The target was large ribosomal subunit protein bL17 from the Parcubacteria group of bacteria. Its site was a patch of helices and adjoining loops that offered nonpolar side chains, exposed backbone and several charged groups.

Target sequence: MKHGIKQRKFGRVTKQRTALLRSLAISLIKHEKIETTEAKAKELRPYVEKLITRAKTNSVFSHRILMSRIGGSNKDVVSKLIKEIGPRYIDRKGGYTRITKITHRASDASKMAIIELV

Starting minibinder, 73 residues: QNVELAFAPFSKKNRKRMLRYYNYFANVARLDVDAGRAVIKTLAKQLKERGEKEIAKVLLKAMRDELRELAAQ

Predicted structure:
Amino acid sequence: MKHGIKQRKFGRVTKQRTALLRSLAISLIKHEKIETTEAKAKELRPYVEKLITRAKTNSVFSHRILMSRIGGSNKDVVSKLIKEIGPRYIDRKGGYTRITKITHRASDASKMAIIELV
Amino acid sequence: QNVELAFAPFSKKNRKRMLRYYNYFANVARLDVDAGRAVIKTLAKQLKERGEKEIAKVLLKAMRDELRELAAQ
Repeated sequence: MKHGIKQRKFGRVTKQRTALLRSLAISLIKHEKIETTEAKAKELRPYVEKLITRAKTNSVFSHRILMSRIGGSNKDVVSKLIKEIGPRYIDRKGGYTRITKITHRASDASKMAIIELV
Repeated sequence: QNVELAFAPFSKKNRKRMLRYYNYFANVARLDVDAGRAVIKTLAKQLKERGEKEIAKVLLKAMRDELRELAAQ
């Protein structure tokens, strides 16, 4: 089922969503613990865990791919993935994050969560 | 000298783990010696926290020896 107008509109939403996920992933890698909505945390989890799995991969390509996905202005985040986070989880086959539900946000009653590196 | 020979006294499970650690380190260090040194520090801290003294002794020596060789190039 094809939605030409939806496809174009969806394309813009997809770019904004990808930029949001990248920004949240950068923040999570830097601080190792962030608060966000439960929905965003659940969407962020597979995204950031793929980045960590990439950091663990024994390939010259891994650094290049991480730089491409995270962006050149965040060399420190890629460096942390390689020097600290990758080695930390060498023996773990996924499940590098934990999501903990917390109190709803007072302003709009959004379901909130903490996502953190384990 | 072959790191697999150095790891031979350990169980099959531990030899596979030690090779994963070593290979991760070696790939990083070949690209950037200072980054390799940072990886050694991270792995040393982890192995100490886990109480894996005998694995740490053999593995860290192998990694430090390789780092020294790479730095001399």

All structures and outcomes here were computed rather than measured.

The binder met the site with its second and third helices. Helix 2 placed Arg17, Arg20 and Tyr21 around target Asp91, and Tyr24 against target Lys56, Gly86, Pro87 and Ile90. Helix 3 ran past target Lys83 to Arg88. Each variant was compared with the parent, the best design up to that point. All replacements were in the binder.

The leucine 43 to phenylalanine variant was predicted to bind the target better. On helix 3, Leu43 had rested against target Pro87 alone, whereas Phe43 also reached Ile90. The larger ring probably covered more of this nonpolar patch, and the variant became the parent.

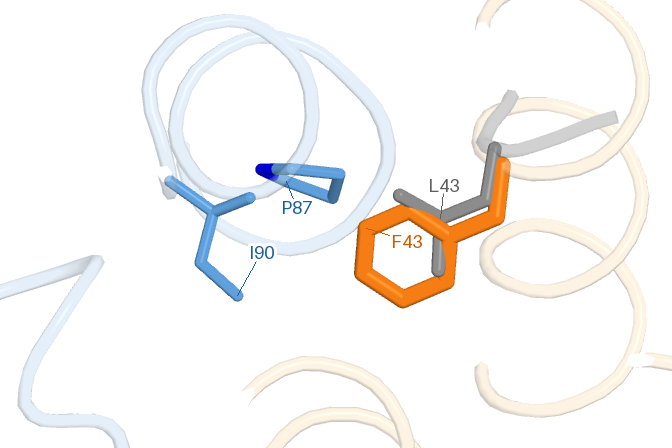
Leucine 43 to phenylalanine beside target Pro87 and Ile90, with the old side chain gray, the new one orange and target residues blue. In every panel, a dashed line is a polar contact in that particular model; the discussion ignores those that don't recur across predictions.

The lysine 45 to arginine variant was expected to bind about as well as the parent. Neither side chain made a lasting target contact from this helix 3 position, and the replacement was not kept.

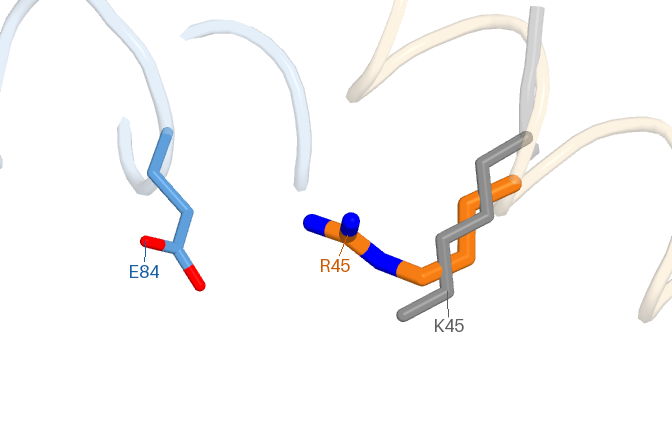
Lysine 45 to arginine, with target Glu84.

Changing arginine 17 to histidine rendered the binder less potent in the prediction. Arg17 had lain against target Asp91 and formed a salt bridge with it. The shorter, mostly uncharged histidine only grazed the aspartate, and binder Tyr24 lost its contact with target Gly86.

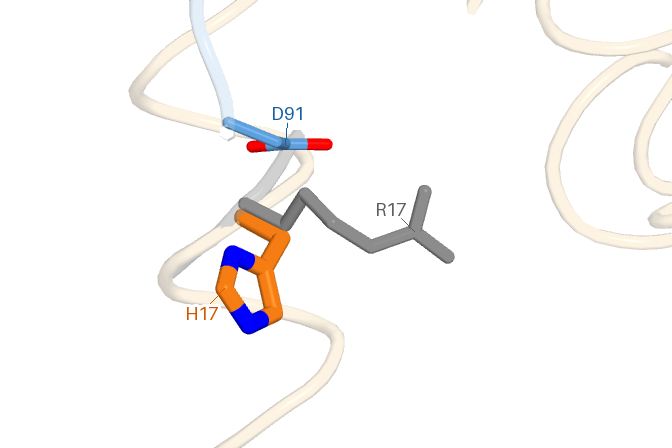
Arginine 17 to histidine, with target Asp91.

For glutamine 46 to arginine, the computed verdict was neutral for binding. Gln46, on helix 3, had hydrogen-bonded to the backbone of target Pro87 and leaned on Arg88. Arg46 merely brushed Arg88, and binder Arg50 lost a salt bridge to target Asp91. The contacts did not explain why these losses were tolerated, and the parent was retained.

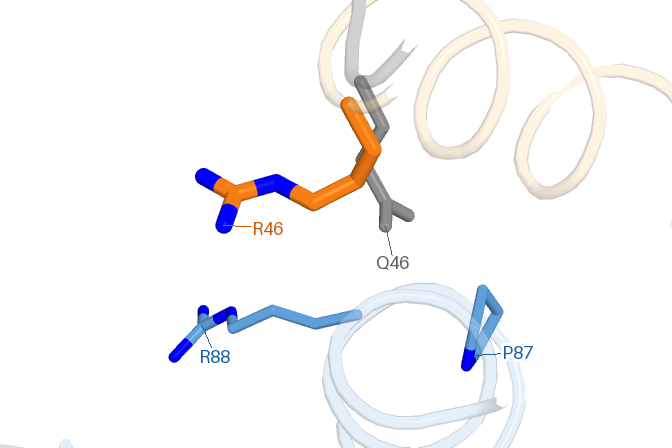
Glutamine 46 to arginine, with target Pro87 and Arg88.

With tyrosine 24 changed to glutamate, the binder was predicted to bind far less strongly. The parent's Tyr24 sat among target Lys56, Asn58, Gly86, Pro87 and Ile90 and hydrogen-bonded to the backbone of Ile82. The variant could not be placed reliably, perhaps because a carboxylate was costly to bury where the ring had been.

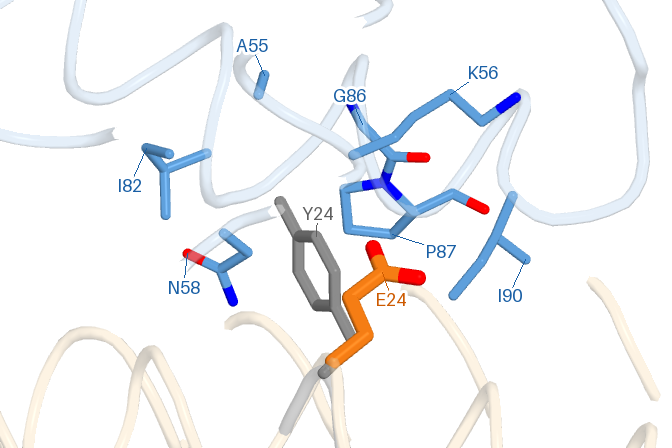
Tyrosine 24 to glutamate, overlaid on the parent's pose, with target Lys56, Ile82, Pro87 and Ile90.

Combining arginine 17 to glycine, tyrosine 21 to arginine and tyrosine 24 to arginine was likely a large setback for binding. Binder Tyr21 had touched target Ile90 and hydrogen-bonded to Asp91. With both rings and the Arg17 salt bridge removed from helix 2, no dependable binding arrangement emerged, and the blame could not be divided.

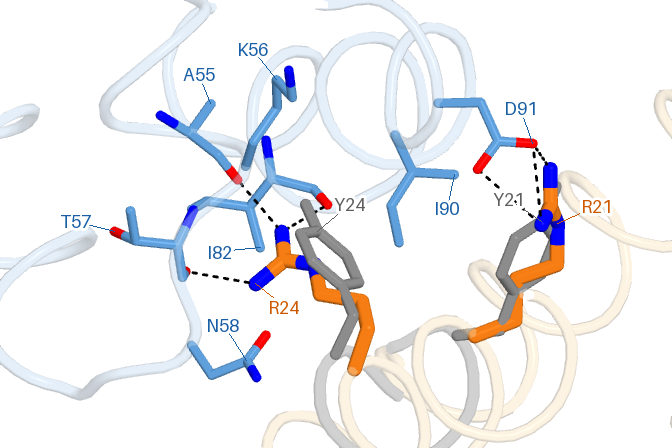
Tyrosines 21 and 24 to arginine, with target Lys56, Ile82, Ile90 and Asp91.

The arginine 17 to asparagine variant was modelled as binding worse. Asn17 made no persistent contact, and binder Tyr24 again slipped from target Gly86. A short, neutral amide apparently lacked the reach and charge to pair with target Asp91.

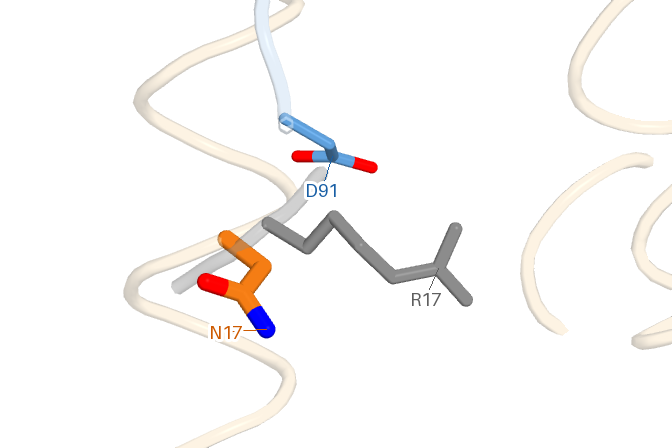
Arginine 17 to asparagine, with target Asp91.

The tyrosine 24 to leucine variant was expected to bind much less tightly than the parent. Leu24 still touched target Asn58, Pro87 and Ile90, but gave up Lys56, Gly86 and the hydrogen bond to the Ile82 backbone. Hydrophobicity alone seemed a poor substitute for a long ring tipped with a hydroxyl.

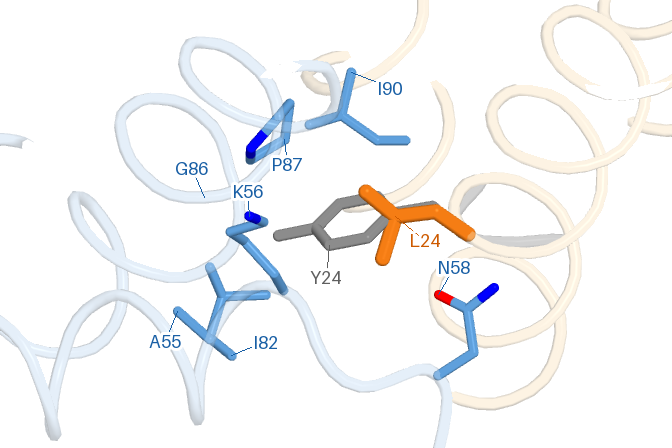
Tyrosine 24 to leucine, with target Asn58, Ile82, Pro87 and Ile90.

Together, arginine 20 to tryptophan, tyrosine 24 to methionine and valine 39 to tyrosine made the binder far less potent in the model. Arg20 had touched target Ile90 and formed a salt bridge with Asp91, while Val39 on helix 3 had met target Pro87. No trustworthy pose was found. Losing Tyr24 may have sufficed, although the two bulky additions could also have interfered.

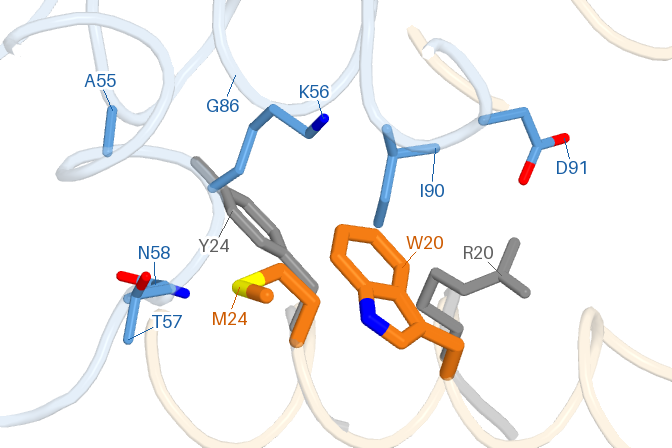
Tyrosine 24 to methionine and arginine 20 to tryptophan, overlaid on the parent's pose, with target Lys56, Asn58, Ile90 and Asp91.

For arginine 17 to glutamate, glutamine 46 to arginine and arginine 50 to proline, the computed verdict was destabilizing for binding. Binder positions 17 and 50 both lost salt bridges to target Asp91, and Glu17 brought a like charge close to it. Arg46 formed a new bridge to that aspartate, apparently too little to compensate. Proline may also have strained helix 3.

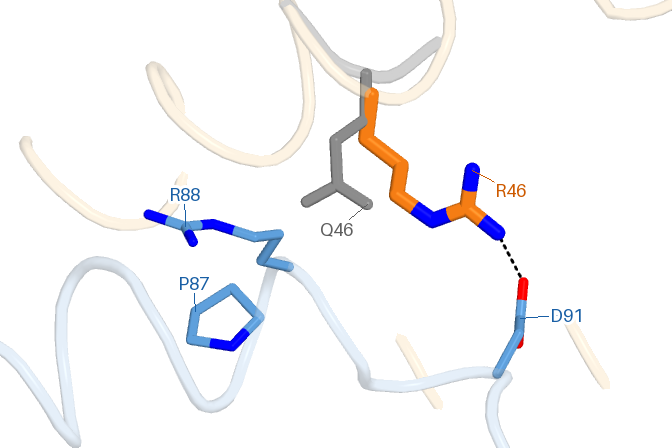
Glutamine 46 to arginine, with target Pro87, Arg88 and Asp91.

With arginine 17 changed to valine, alanine 38 to methionine and phenylalanine 43 to isoleucine, the binder was predicted to bind less strongly. Val17 touched target Asp91 without a salt bridge, Met38 met target Lys83 as alanine had, and Ile43 lost target Ile90 and scarcely reached Pro87. Hydrogen bonds from binder Tyr21 and Gln46 also disappeared, so several losses probably contributed.

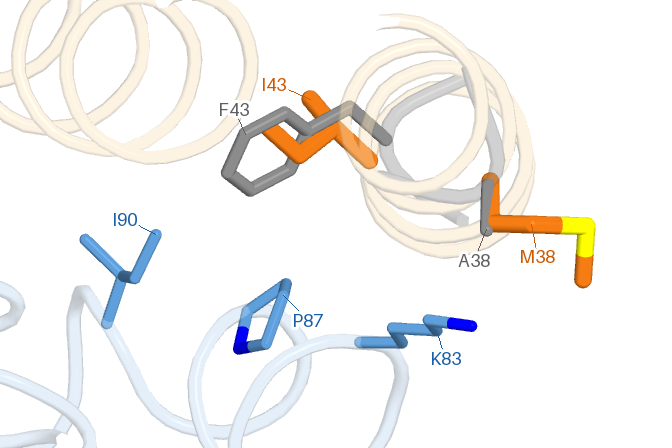
Phenylalanine 43 to isoleucine and alanine 38 to methionine, with target Lys83, Pro87 and Ile90.

Glutamine 46 to leucine was a predicted improvement. Leu46 gave up the hydrogen bond to the target Pro87 backbone and only skimmed Pro87, Arg88 and Ile90. Binder Tyr24 lost target Gly86, and binder Asn27 lost a hydrogen bond to the target Asn58 backbone. These contacts did not account for the gain, though leucine's preference for helices might have helped. This variant became the parent.

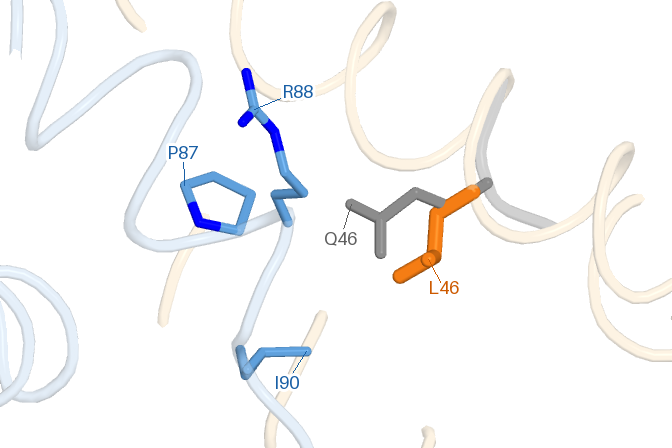
Glutamine 46 to leucine, with target Pro87, Arg88 and Ile90.

The valine 28 to histidine variant bound about equally in the prediction. Both side chains rested on target Ile82 from helix 2, while the backbone of binder Tyr24 lost a hydrogen bond to target Asn58. Histidine found no additional partner and was not kept.

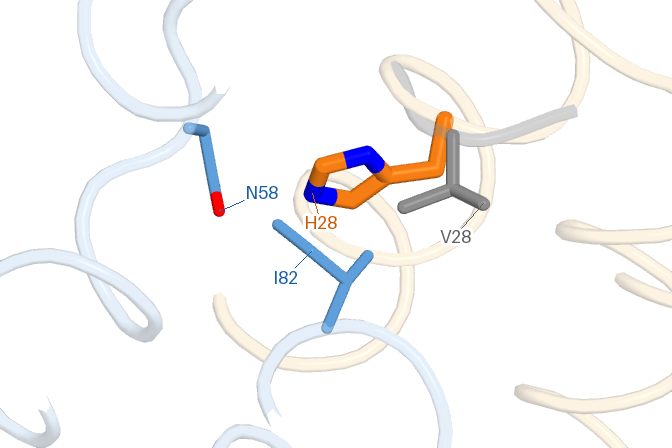
Valine 28 to histidine, with target Asn58 and Ile82.

The variant combining arginine 17 to histidine, valine 28 to histidine and threonine 42 to aspartate was expected to bind far less tightly, and its position on the target was uncertain. Thr42, on helix 3, had hydrogen-bonded to the target Lys83 backbone and touched Glu84 and Pro87. Aspartate might have been repelled by Glu84, but it was never tried alone, and His17 had already been unfavorable in an earlier parent.

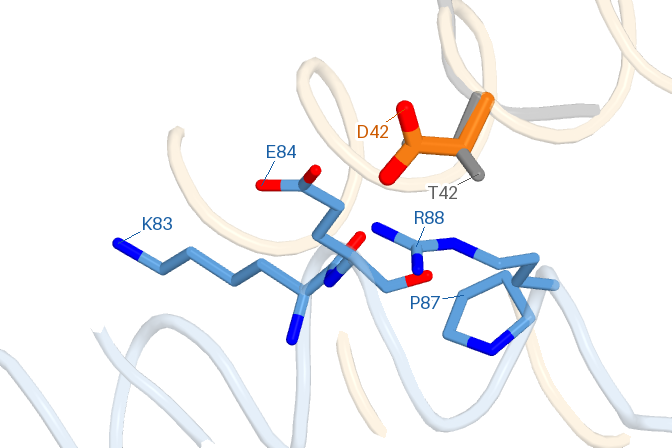
Threonine 42 to aspartate, with target Lys83, Glu84, Pro87 and Arg88.

Leucine 5 to alanine left the binder's modelled potency about the same. This helix 1 position had no regular contact with the target before or after, and the parent stood.

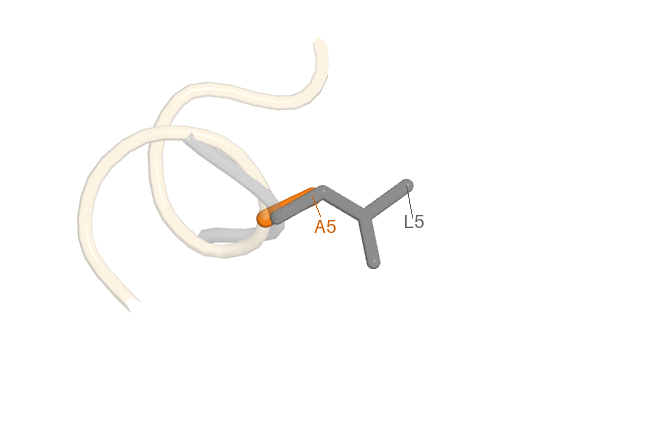
Leucine 5 to alanine, with no target residue near enough to draw.

For tyrosine 24 to valine, the computed verdict was strongly destabilizing for binding. Val24 touched only target Asn58 and Ile90 and made neither of the position's former hydrogen bonds. Binder Arg20 gained a hydrogen bond to the target Ile90 backbone, and binder Val28 reached target Asn58, but these apparently could not offset the missing ring.

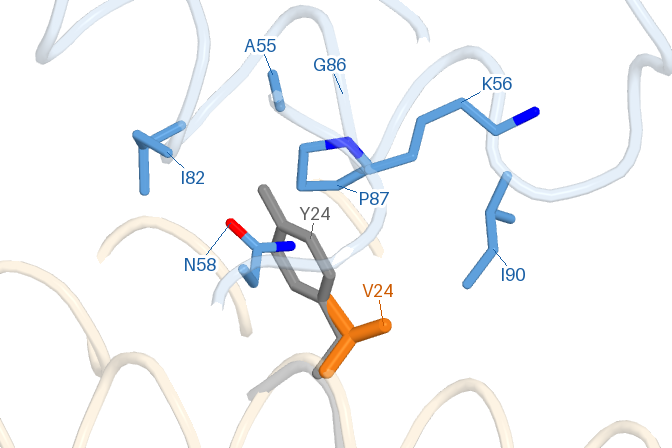
Tyrosine 24 to valine, with target Lys56, Asn58, Ile82, Pro87 and Ile90.

With valine 28 changed to tyrosine, alanine 29 to glycine and lysine 45 to arginine, the binder was predicted to bind more strongly. Tyr28 kept the contact with target Ile82 and added a hydrogen bond to the Ala55 backbone. Binder Asn27 gained one to the target Ser59 backbone, and binder Tyr24 traded target Asn58 for Gly86. Gly29 and Arg45 made no lasting contacts, so Tyr28 was a plausible contributor, although no variant isolated it. All three passed into the new parent.

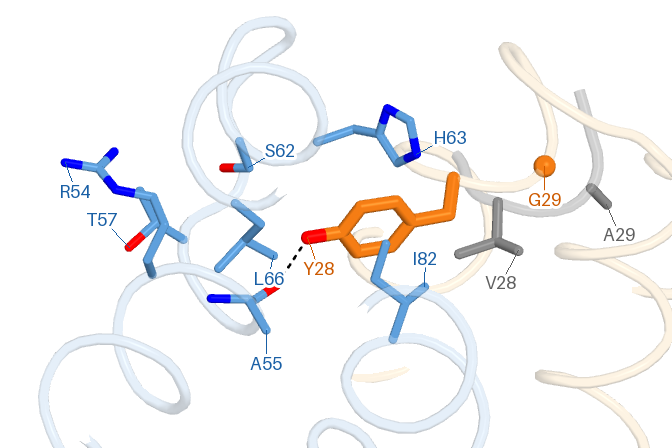
Valine 28 to tyrosine and alanine 29 to glycine, with target Ala55, Ser62, Leu66 and Ile82.

Combining arginine 17 to lysine, tyrosine 21 to isoleucine and valine 39 to methionine was a large predicted setback. Lys17 lay against target Asp91, which Arg17 only grazed in this parent, and Met39 settled on target Lys83 in place of several faint contacts. Ile21 kept target Ile90 but lost both the packing and the hydrogen bond with Asp91. That loss was a reasonable suspect, but could not be separated from the other replacements.

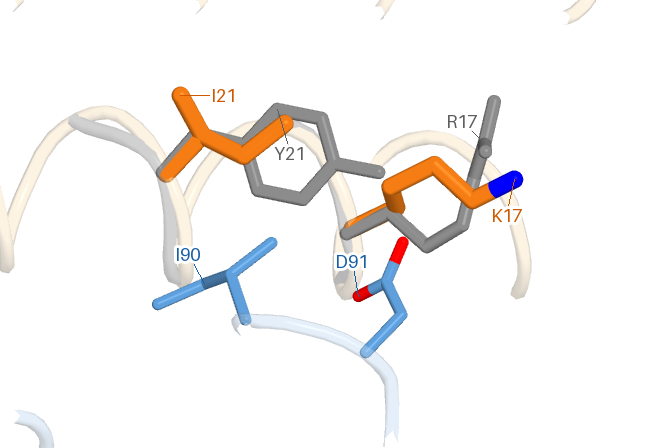
Tyrosine 21 to isoleucine and arginine 17 to lysine, with target Ile90 and Asp91.

The variant with tyrosine 28 to glutamine, phenylalanine 43 to tyrosine and arginine 50 to glycine was computed to bind far worse, with no reliable pose. It removed the ring beside target Ile82, added a hydroxyl to the ring that had covered Pro87 and Ile90, and deleted a salt bridge partner of Asp91. Any of these could have contributed.

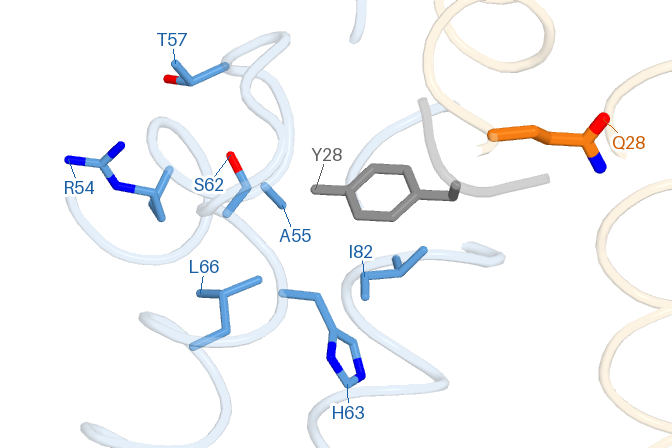
Tyrosine 28 to glutamine, overlaid on the parent's pose, with target Ala55, Ser62, Leu66 and Ile82.

The best design carried valine 28 to tyrosine, alanine 29 to glycine, leucine 43 to phenylalanine, lysine 45 to arginine and glutamine 46 to leucine. It was predicted to bind far better than the start, with a confidently modelled interface.

Final sequence: QNVELAFAPFSKKNRKRMLRYYNYFANYGRLDVDAGRAVIKTFARLLKERGEKEIAKVLLKAMRDELRELAAQ

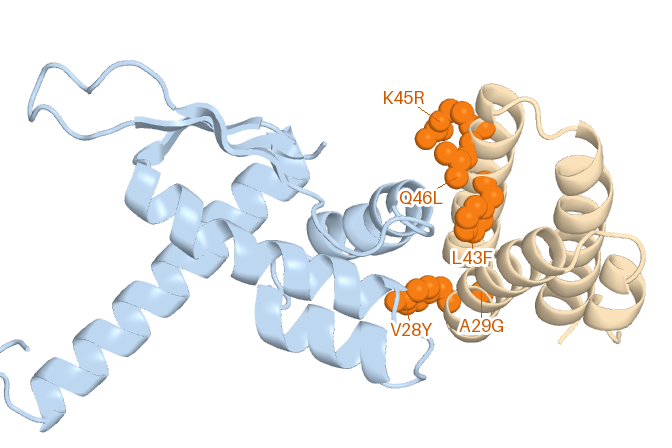
The final complex, with the target pale blue, the binder pale orange and side chains that differ from the start as orange spheres.

Overall, the predictions favored aromatic rings over the target's Ile82, Pro87 and Ile90, supported by hydrogen bonds to exposed backbone. Binder Tyr24 was the clearest case, since every variant lacking it fared far worse. Phenylalanine was preferred to leucine at 43, and tyrosine at 28 was favored as part of a combination. Around target Asp91, the best design held positive charges and hydrogen bond donors in binder Arg20, Tyr21 and Arg50. Arginine also outperformed histidine and asparagine at 17, although its contact later became faint. Along the binder's helix 3, the predictions favored leucine at 46 and, less certainly, keeping Thr42. They argued against acidic side chains near target Asp91 or Glu84, on the evidence of combined replacements, and most firmly against trading Tyr24 for an aliphatic or charged residue.